# Designing a minibinder for the peptidoglycan-binding protein LysM

Our target is the peptidoglycan-binding protein LysM from Flavobacteriales, possibly just one domain of it.

Target sequence: MKNQLVVASLAFSAMVLGTRYAHGQETAPTTANINLADVISIDAGSVAKDGEVNFYYNTAEDYQTTQIITIANSLIVTSAKEFDIKVRSGGKDFENGENTIPVKVLTITAKGGSMEGNKESIKIGQSDKKLVRKAPYGSKLTLDLDYEIDGKDASKDILGKPSGTYTQTVTYTASAS

Starting minibinder: MEIITDIKIQQNPAPSPKEGESFEYEYRYKKGNYLIINKVRISRDKDGKIRREILDRKKEELL

Modelled complex:
């Protein structure tokens, strides 16, 4: 009985091996490789793209009034790693010829969007400051921005300046944490 | 890997809403070979703050 089971097992083993070979002969395995590169990119959303942020001061009351400009989907980041977003001004002052308004009147606040992480409110200066810290990795992560000039800063640093347009840039960068 | 945004402070004229008032207006400017057309909602909230939201931005090529 055990010898026939051993023989049947050998024949069954040969049939199983043949089945495995026949099964394997019907499959032609191909090596698939996934090649990963560290990537981080930053873009502007459609509303923010090619646009300006414009503050207007028309009446005496305006210089006493906090003004906030919201641009949804201002930044769009794709990153393979946890990342930070930093912001800096292009210079010390908003400039209108030789007339100046200090950039520190401007506060930028990160909020909303699909991007997570520690979202900050930053009084602008020439040195990079972290606007978002430790944002989790992801694809096409969006961030809304508020641009704010407080009424106290406007009455202190904007009121009494020669009329015209005062211009400065801010620069956003994304980098792995 | 950077985004640069222009920020302008101008001393004339957009409408200034009264407390609780909200309305939309259009603002246009030239940038390079394009006309940039913004639709803006402006409001004054209960705290007296002026809030602007850029609802839409279009650009049209200038000849």
């Amino acid at each position: 009985m055990k010898n026939q089971l051993v023989v049947a097992s050998l024949a069954f083993s040969a049939m199983v091996l043949g089945t495995r070979y026949a099964h394997g002969q019907e499959t032609a395995p191909t090596t698939a490789n996934i090649n990963l590169a560290d990537v981080i990119s930053i873009d502007a959303g459609s509303v923010a793209k090619d646009g300006e942020v414009n503050f207007y001061y028309n009446t005496a009351e305006d210089y006493q009034t906090t003004q906030i400009i919201t641009i949804a989907n201002s930044l769009i980041v794709t990153s393979a790693k946890e990342f930070d977003i930093k912001v800096r001004s292009g210079g010390k002052d908003f400039e209108n010829g030789e007339n100046t308004i200090p950039v520190k009147v401007l506060t930028i606040t990160a909020k909303g969007g699909s991007m997570e992480g520690n979202k900050e409110s930053i009084k602008i200066g020439q040195s990079d400051k972290k606007l978002v810290r430790k944002a989790p990795y992801g694809s096409k992560l969006t961030l809304d921005l508020d641009y704010e000039i407080d009424g106290k800063d406007a009455s202190k640093d904007i009121l009494g300046k020669p009329s015209g347009t005062y211009t400065q840039t801010v620069t956003y960068t994304a980098s792995a944490s | 890997m950077e985004i640069i945004t222009d920020i302008k402070i101008q001393q004339n004229p957009a409408p200034s809403p009264k407390e609780g008032e909200s309305f939309e207006y259009e603002y246009r400017y030239k940038k390079g070979n394009y006309l940039i057309i913004n639709k803006v909602r402006i409001s004054r909230d209960k705290d007296g703050k002026i809030r602007r939201e850029i609802l839409d931005r279009k650009k049209e090529e200038l000849l």

Every structure and binding effect we discuss comes from computation, and none has been measured.

## 1. K8L and I9L

We begin with K8L and I9L in the binder's first strand, which together are predicted to strengthen binding greatly. The strand slides along the target by two residues. Binder Ile7 takes over Ile9's hydrophobic site, among target Tyr57, Phe94, Ile101, Ile149 and Ile158. Position 8 trades a salt bridge to target Glu52 for packing on Asn54 and Tyr56, while binder Leu9 settles against target Tyr57, Ile158 and Tyr166. The new alignment may explain the gain, though we cannot credit either mutation alone. This variant becomes the reference, the design we build on and compare against.

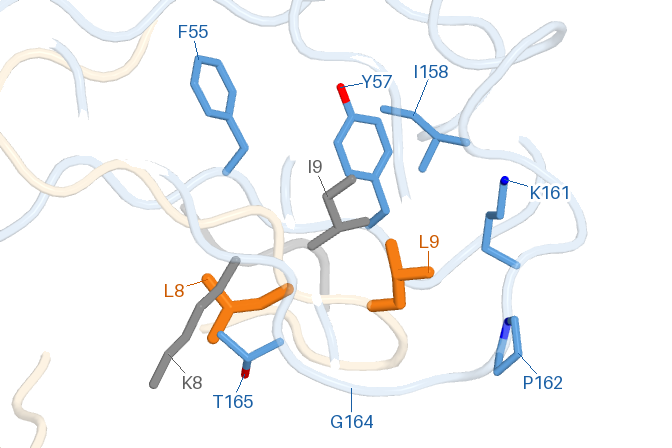
K8L and I9L near target Phe55, Tyr57 and Ile158, with the old binder laid onto the new pose, old side chains gray, new ones orange and target residues blue. Here and below, any dashes link polar atoms that lie close in one sampled model; some don't hold up in repeat predictions, and the text doesn't count them.

## 2. I7V

With I7V, the binder is far less likely to bind, by the model. Valine leaves the site Ile7 held and lands among target Val53, Phe55, Leu106 and Val170, where position 7 originally sat. Perhaps the smaller side chain cannot anchor the new alignment. We keep isoleucine.

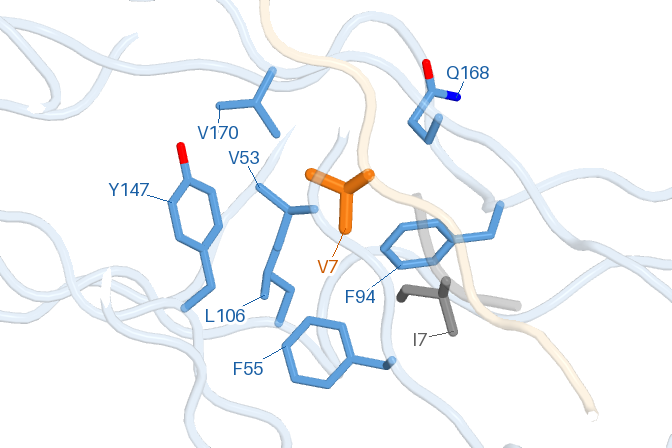
I7V near target Val53, Phe55 and Val170, with the old binder laid onto the new pose.

## 3. L9S and Q11S

The pair L9S and Q11S is computed to be unfavorable. Binder Leu9 lay against target Tyr57, Ile158 and Tyr166, whereas serine finds no lasting partner. In the adjoining binder loop, Ser11 makes a backbone hydrogen bond to target Asn58. Lost hydrophobic packing is a plausible cause, but the mutations are not separated. The reference stands.

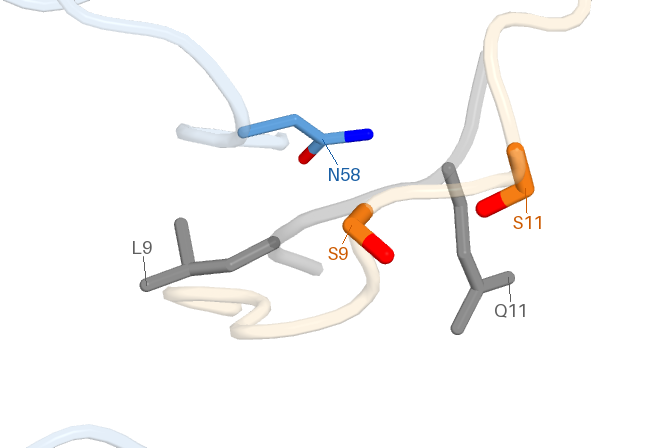
L9S and Q11S near target Asn58, with the old binder laid onto the new pose.

## 4. I4V and K49V

Combining I4V with K49V, in the binder's fourth strand, is predicted to weaken binding sharply. Position 4 moves from target Glu52 and Val53 back to its original neighbors, Thr169 and Thr171. Binder Val49 still touches target Thr66, along with Ile68. The first strand seems to have slipped back, and either mutation could be responsible. We keep neither.

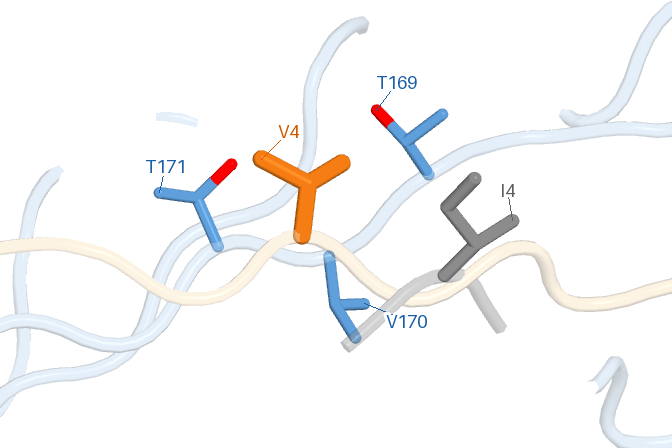
I4V near target Thr169 and Thr171, with the old binder laid onto the new pose.

## 5. E2K

Reversing a charge with E2K makes binding much less likely, by the model. Binder Glu2 rested on target Thr171, but the variant cannot be placed with confidence, so we have no reliable contacts to explain the result. Glutamate stays.

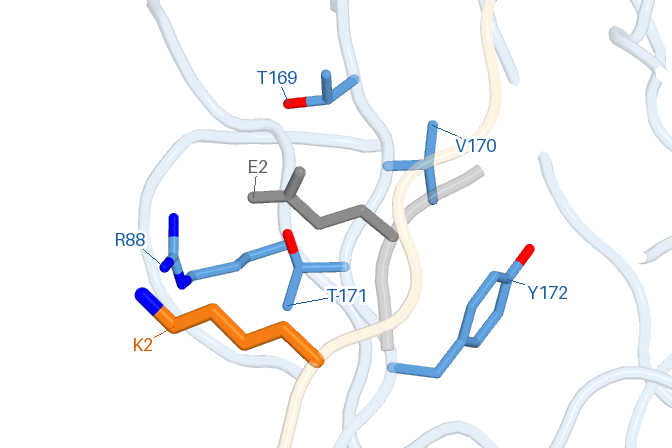
E2K near target Arg88 and Thr171, with the variant laid onto the earlier design's pose.

## 6. Q11Y

Next comes Q11Y, which is predicted to strengthen binding. Binder Gln11 only grazed the target. Tyrosine packs against target Tyr56 and forms a backbone hydrogen bond with Tyr57, while binder Leu9 and Asn12 pick up target Tyr63 and Tyr56, respectively. An aromatic ring may help settle the loop on this tyrosine-rich surface. This is our new reference.

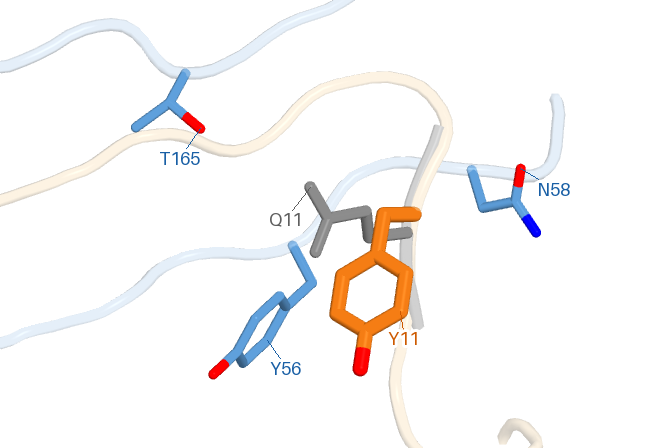
Q11Y near target Tyr56, Asn58 and Thr165.

## 7. D6S

D6S is computed to be unfavorable. Binder Asp6 sits near the like-charged target Glu52, so you might expect serine to help. It does preserve the backbone pairing and the hydrogen bond to target Thr167, but it loses packing on Thr165 and Thr167. That fit apparently matters more than the repulsion, and we retain aspartate.

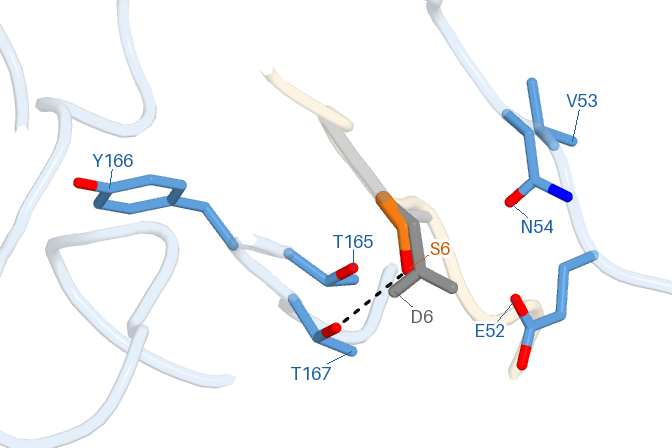
D6S near target Glu52, Thr165 and Thr167.

## 8. R52Y

In the fourth strand, R52Y makes the binder more likely to bind, by the model. Binder Arg52 touched target Tyr56 and hydrogen-bonded to Gln67. Tyrosine instead packs on target Ile69, keeping the backbone bonds to Ile68 and Thr70. A ring may suit that hydrophobic neighbor better. Salt bridges also change: binder Lys31 gains one with target Glu52, and binder Lys59 loses one with target Asp50. We adopt this variant as the reference.

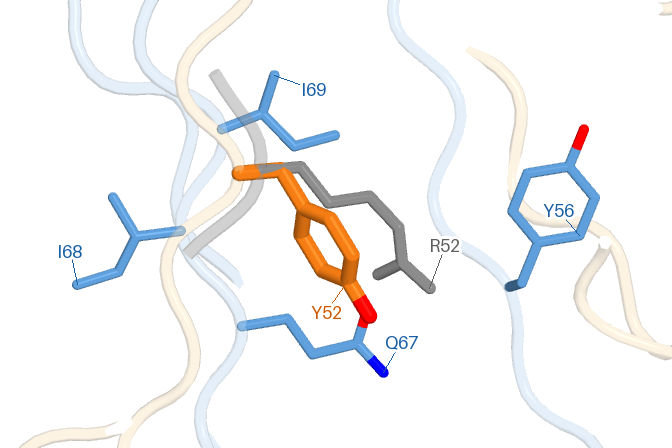
R52Y near target Tyr56, Gln67 and Ile69.

## 9. I54V

Further along that strand, I54V is predicted to weaken binding substantially. Binder Ile54 reaches target Val47, Ile69 and Ile71. Valine, one carbon smaller, no longer reaches Ile69, and binder Arg51 loses its hydrogen bond to target Thr70. This patch seems to need the extra bulk, so Ile54 remains.

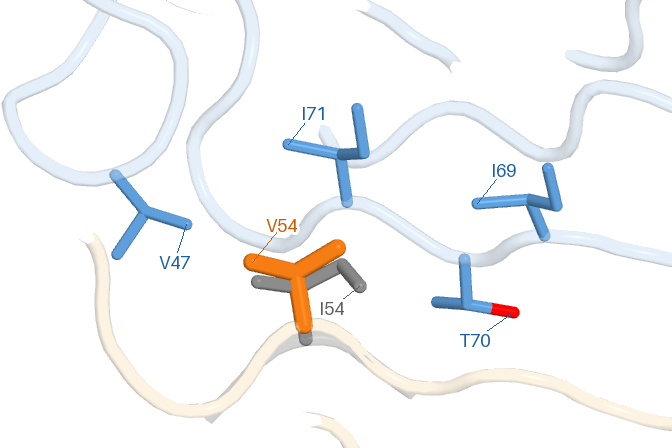
I54V near target Val47, Ile69 and Ile71.

## 10. L8Y and Y11T

Together, L8Y and Y11T are computed to be unfavorable. Binder Tyr8 keeps leucine's partners, target Asn54, Tyr56 and Thr165. Binder Tyr11, which in the current reference only brushes target Tyr56 and Asn58, gives way to a threonine touching target Gly164. These contacts offer no clear explanation, and we carry neither mutation forward.

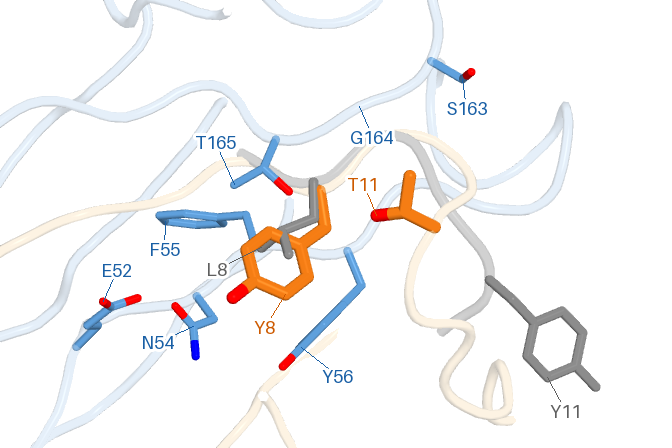
L8Y and Y11T near target Asn54, Tyr56 and Gly164.

## 11. I7E and L9F

A variant carrying I7E and L9F is far less likely to bind, by the model. Both positions lose their hydrophobic sites and their backbone pairing, and the pose changes, bringing binder Met1 to target Val53, Leu106 and Tyr147. Burying a charge at position 7 should be costly, though the larger ring at position 9 may contribute. The reference is unchanged.

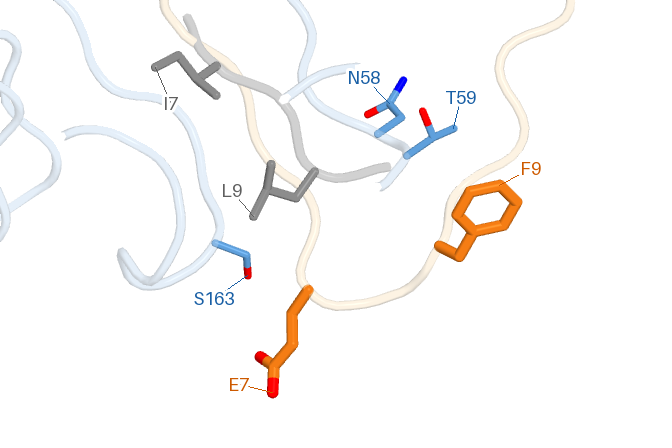
I7E and L9F near target Asn58 and Ser163, with the old binder laid onto the new pose.

## 12. I3V

I3V is predicted to leave binding about the same. Like isoleucine, binder Val3 packs on target Tyr172 and pairs its backbone with Val170. The extra carbon appears dispensable here, but with nothing gained we keep Ile3.

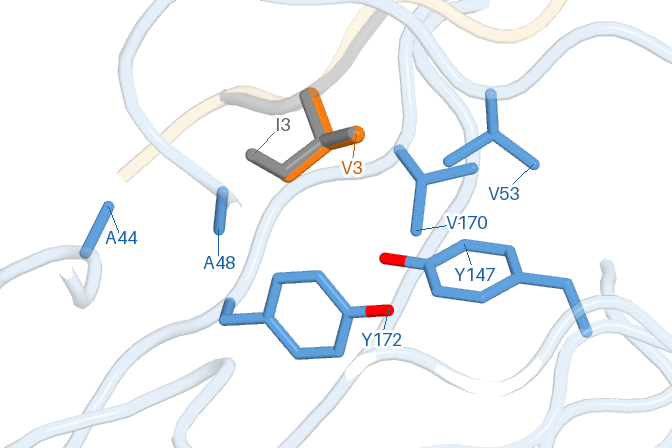
I3V near target Val170 and Tyr172.

## 13. K49T

K49T is computed to be strongly unfavorable. Threonine touches target Thr66 and Ile68, just as lysine did, so local contacts do not explain it. The pose shifts, however: binder Met1 leaves target Asp43, Ala44 and Leu75, and binder Ile3 returns to target Ile42. The earlier variant containing K49V shifted similarly, hinting that lysine helps maintain the pose. We keep it.

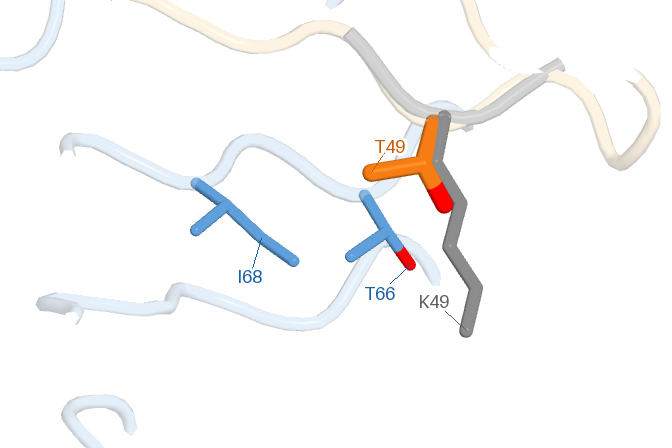
K49T near target Thr66 and Ile68.

## 14. I4Y

The model makes I4Y much less likely to bind. Binder Tyr4 retains isoleucine's contacts with target Glu52 and Val53 and adds Thr167 and Thr169, while binder Glu53 loses touch with target Thr70. The reason for so large a drop is unclear, but added contacts evidently need not mean a better design. Ile4 stays.

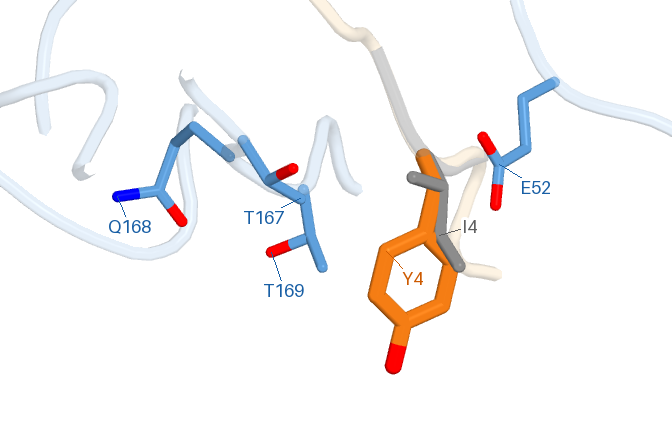
I4Y near target Glu52, Thr167 and Thr169.

## 15. I50M

I50M is computed to be roughly neutral. Binder Met50 preserves the packing on target Thr65 and the backbone bonds to Thr66 and Ile68, and also reaches Gln67. Backbone pairing may matter more here than side-chain shape. The reference holds.

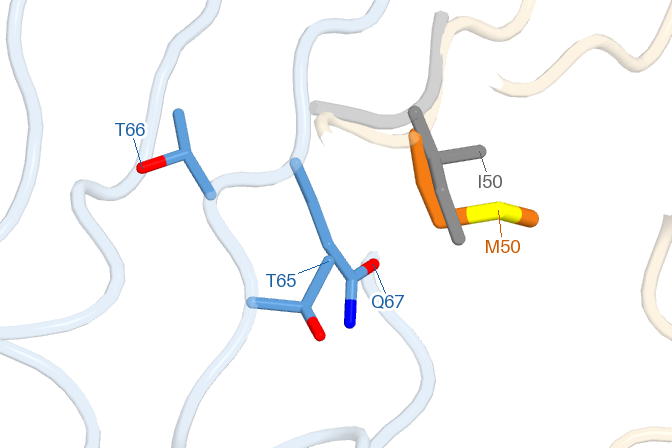
I50M near target Thr65, Thr66 and Gln67.

## 16. I7L and G48K

Pairing I7L with G48K is predicted to weaken binding. Binder Leu7 stays against target Phe94, Ile101 and Ile149, but exchanges Tyr57 and Ile158 for Phe55. Binder position 48 only skims target Thr65, before and after. Leucine's different branching may fit less well, although losing a flexible glycine could also matter. We take neither.

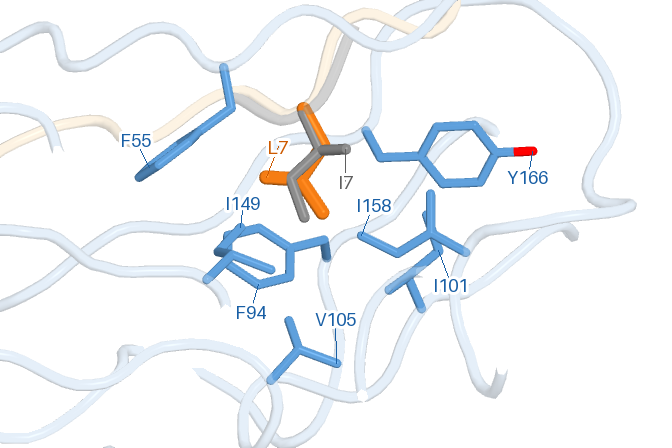
I7L near target Phe55, Phe94, Ile101 and Ile149.

## What the predictions favor

Our best design is variant 8, carrying K8L, I9L, Q11Y and R52Y. It has a confidently modelled interface and is predicted to bind far more strongly than the starting design.

Final minibinder: MEIITDILLQYNPAPSPKEGESFEYEYRYKKGNYLIINKVRISRDKDGKIRYEILDRKKEELL

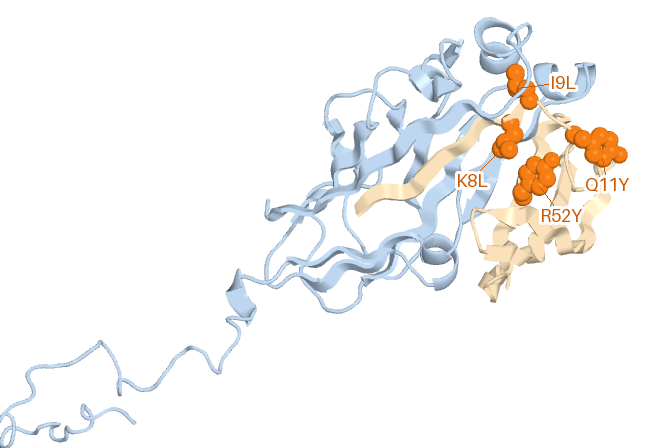
The whole final complex, with the target pale blue, the binder pale orange and side chains that differ from the start as orange spheres.

So what does this target want? The predictions favor backbone pairing along two binder strands. The first runs between target Val53 to Tyr57 on one side and Gly164 to Tyr172 on the other. The fourth follows target Thr66 to Thr70.

On the first strand, they favor isoleucine at position 7, in the hydrophobic site around target Phe94, Ile101 and Ile149, followed by leucines at 8 and 9, which were introduced together. Tyrosine is preferred at loop position 11, although its contacts vary between models. On the fourth strand, they favor Tyr52 against target Ile69, and Ile54 spanning target Val47, Ile69 and Ile71.

Binder positions 3 and 50 tolerate the hydrophobic swaps tried, while Glu2, Ile4, Asp6 and Lys49 are best left alone. The predictions argue against shrinking Ile7 or Ile54, against charged or small polar residues in the hydrophobic sites, and against mutations that move the first strand out of its favored alignment.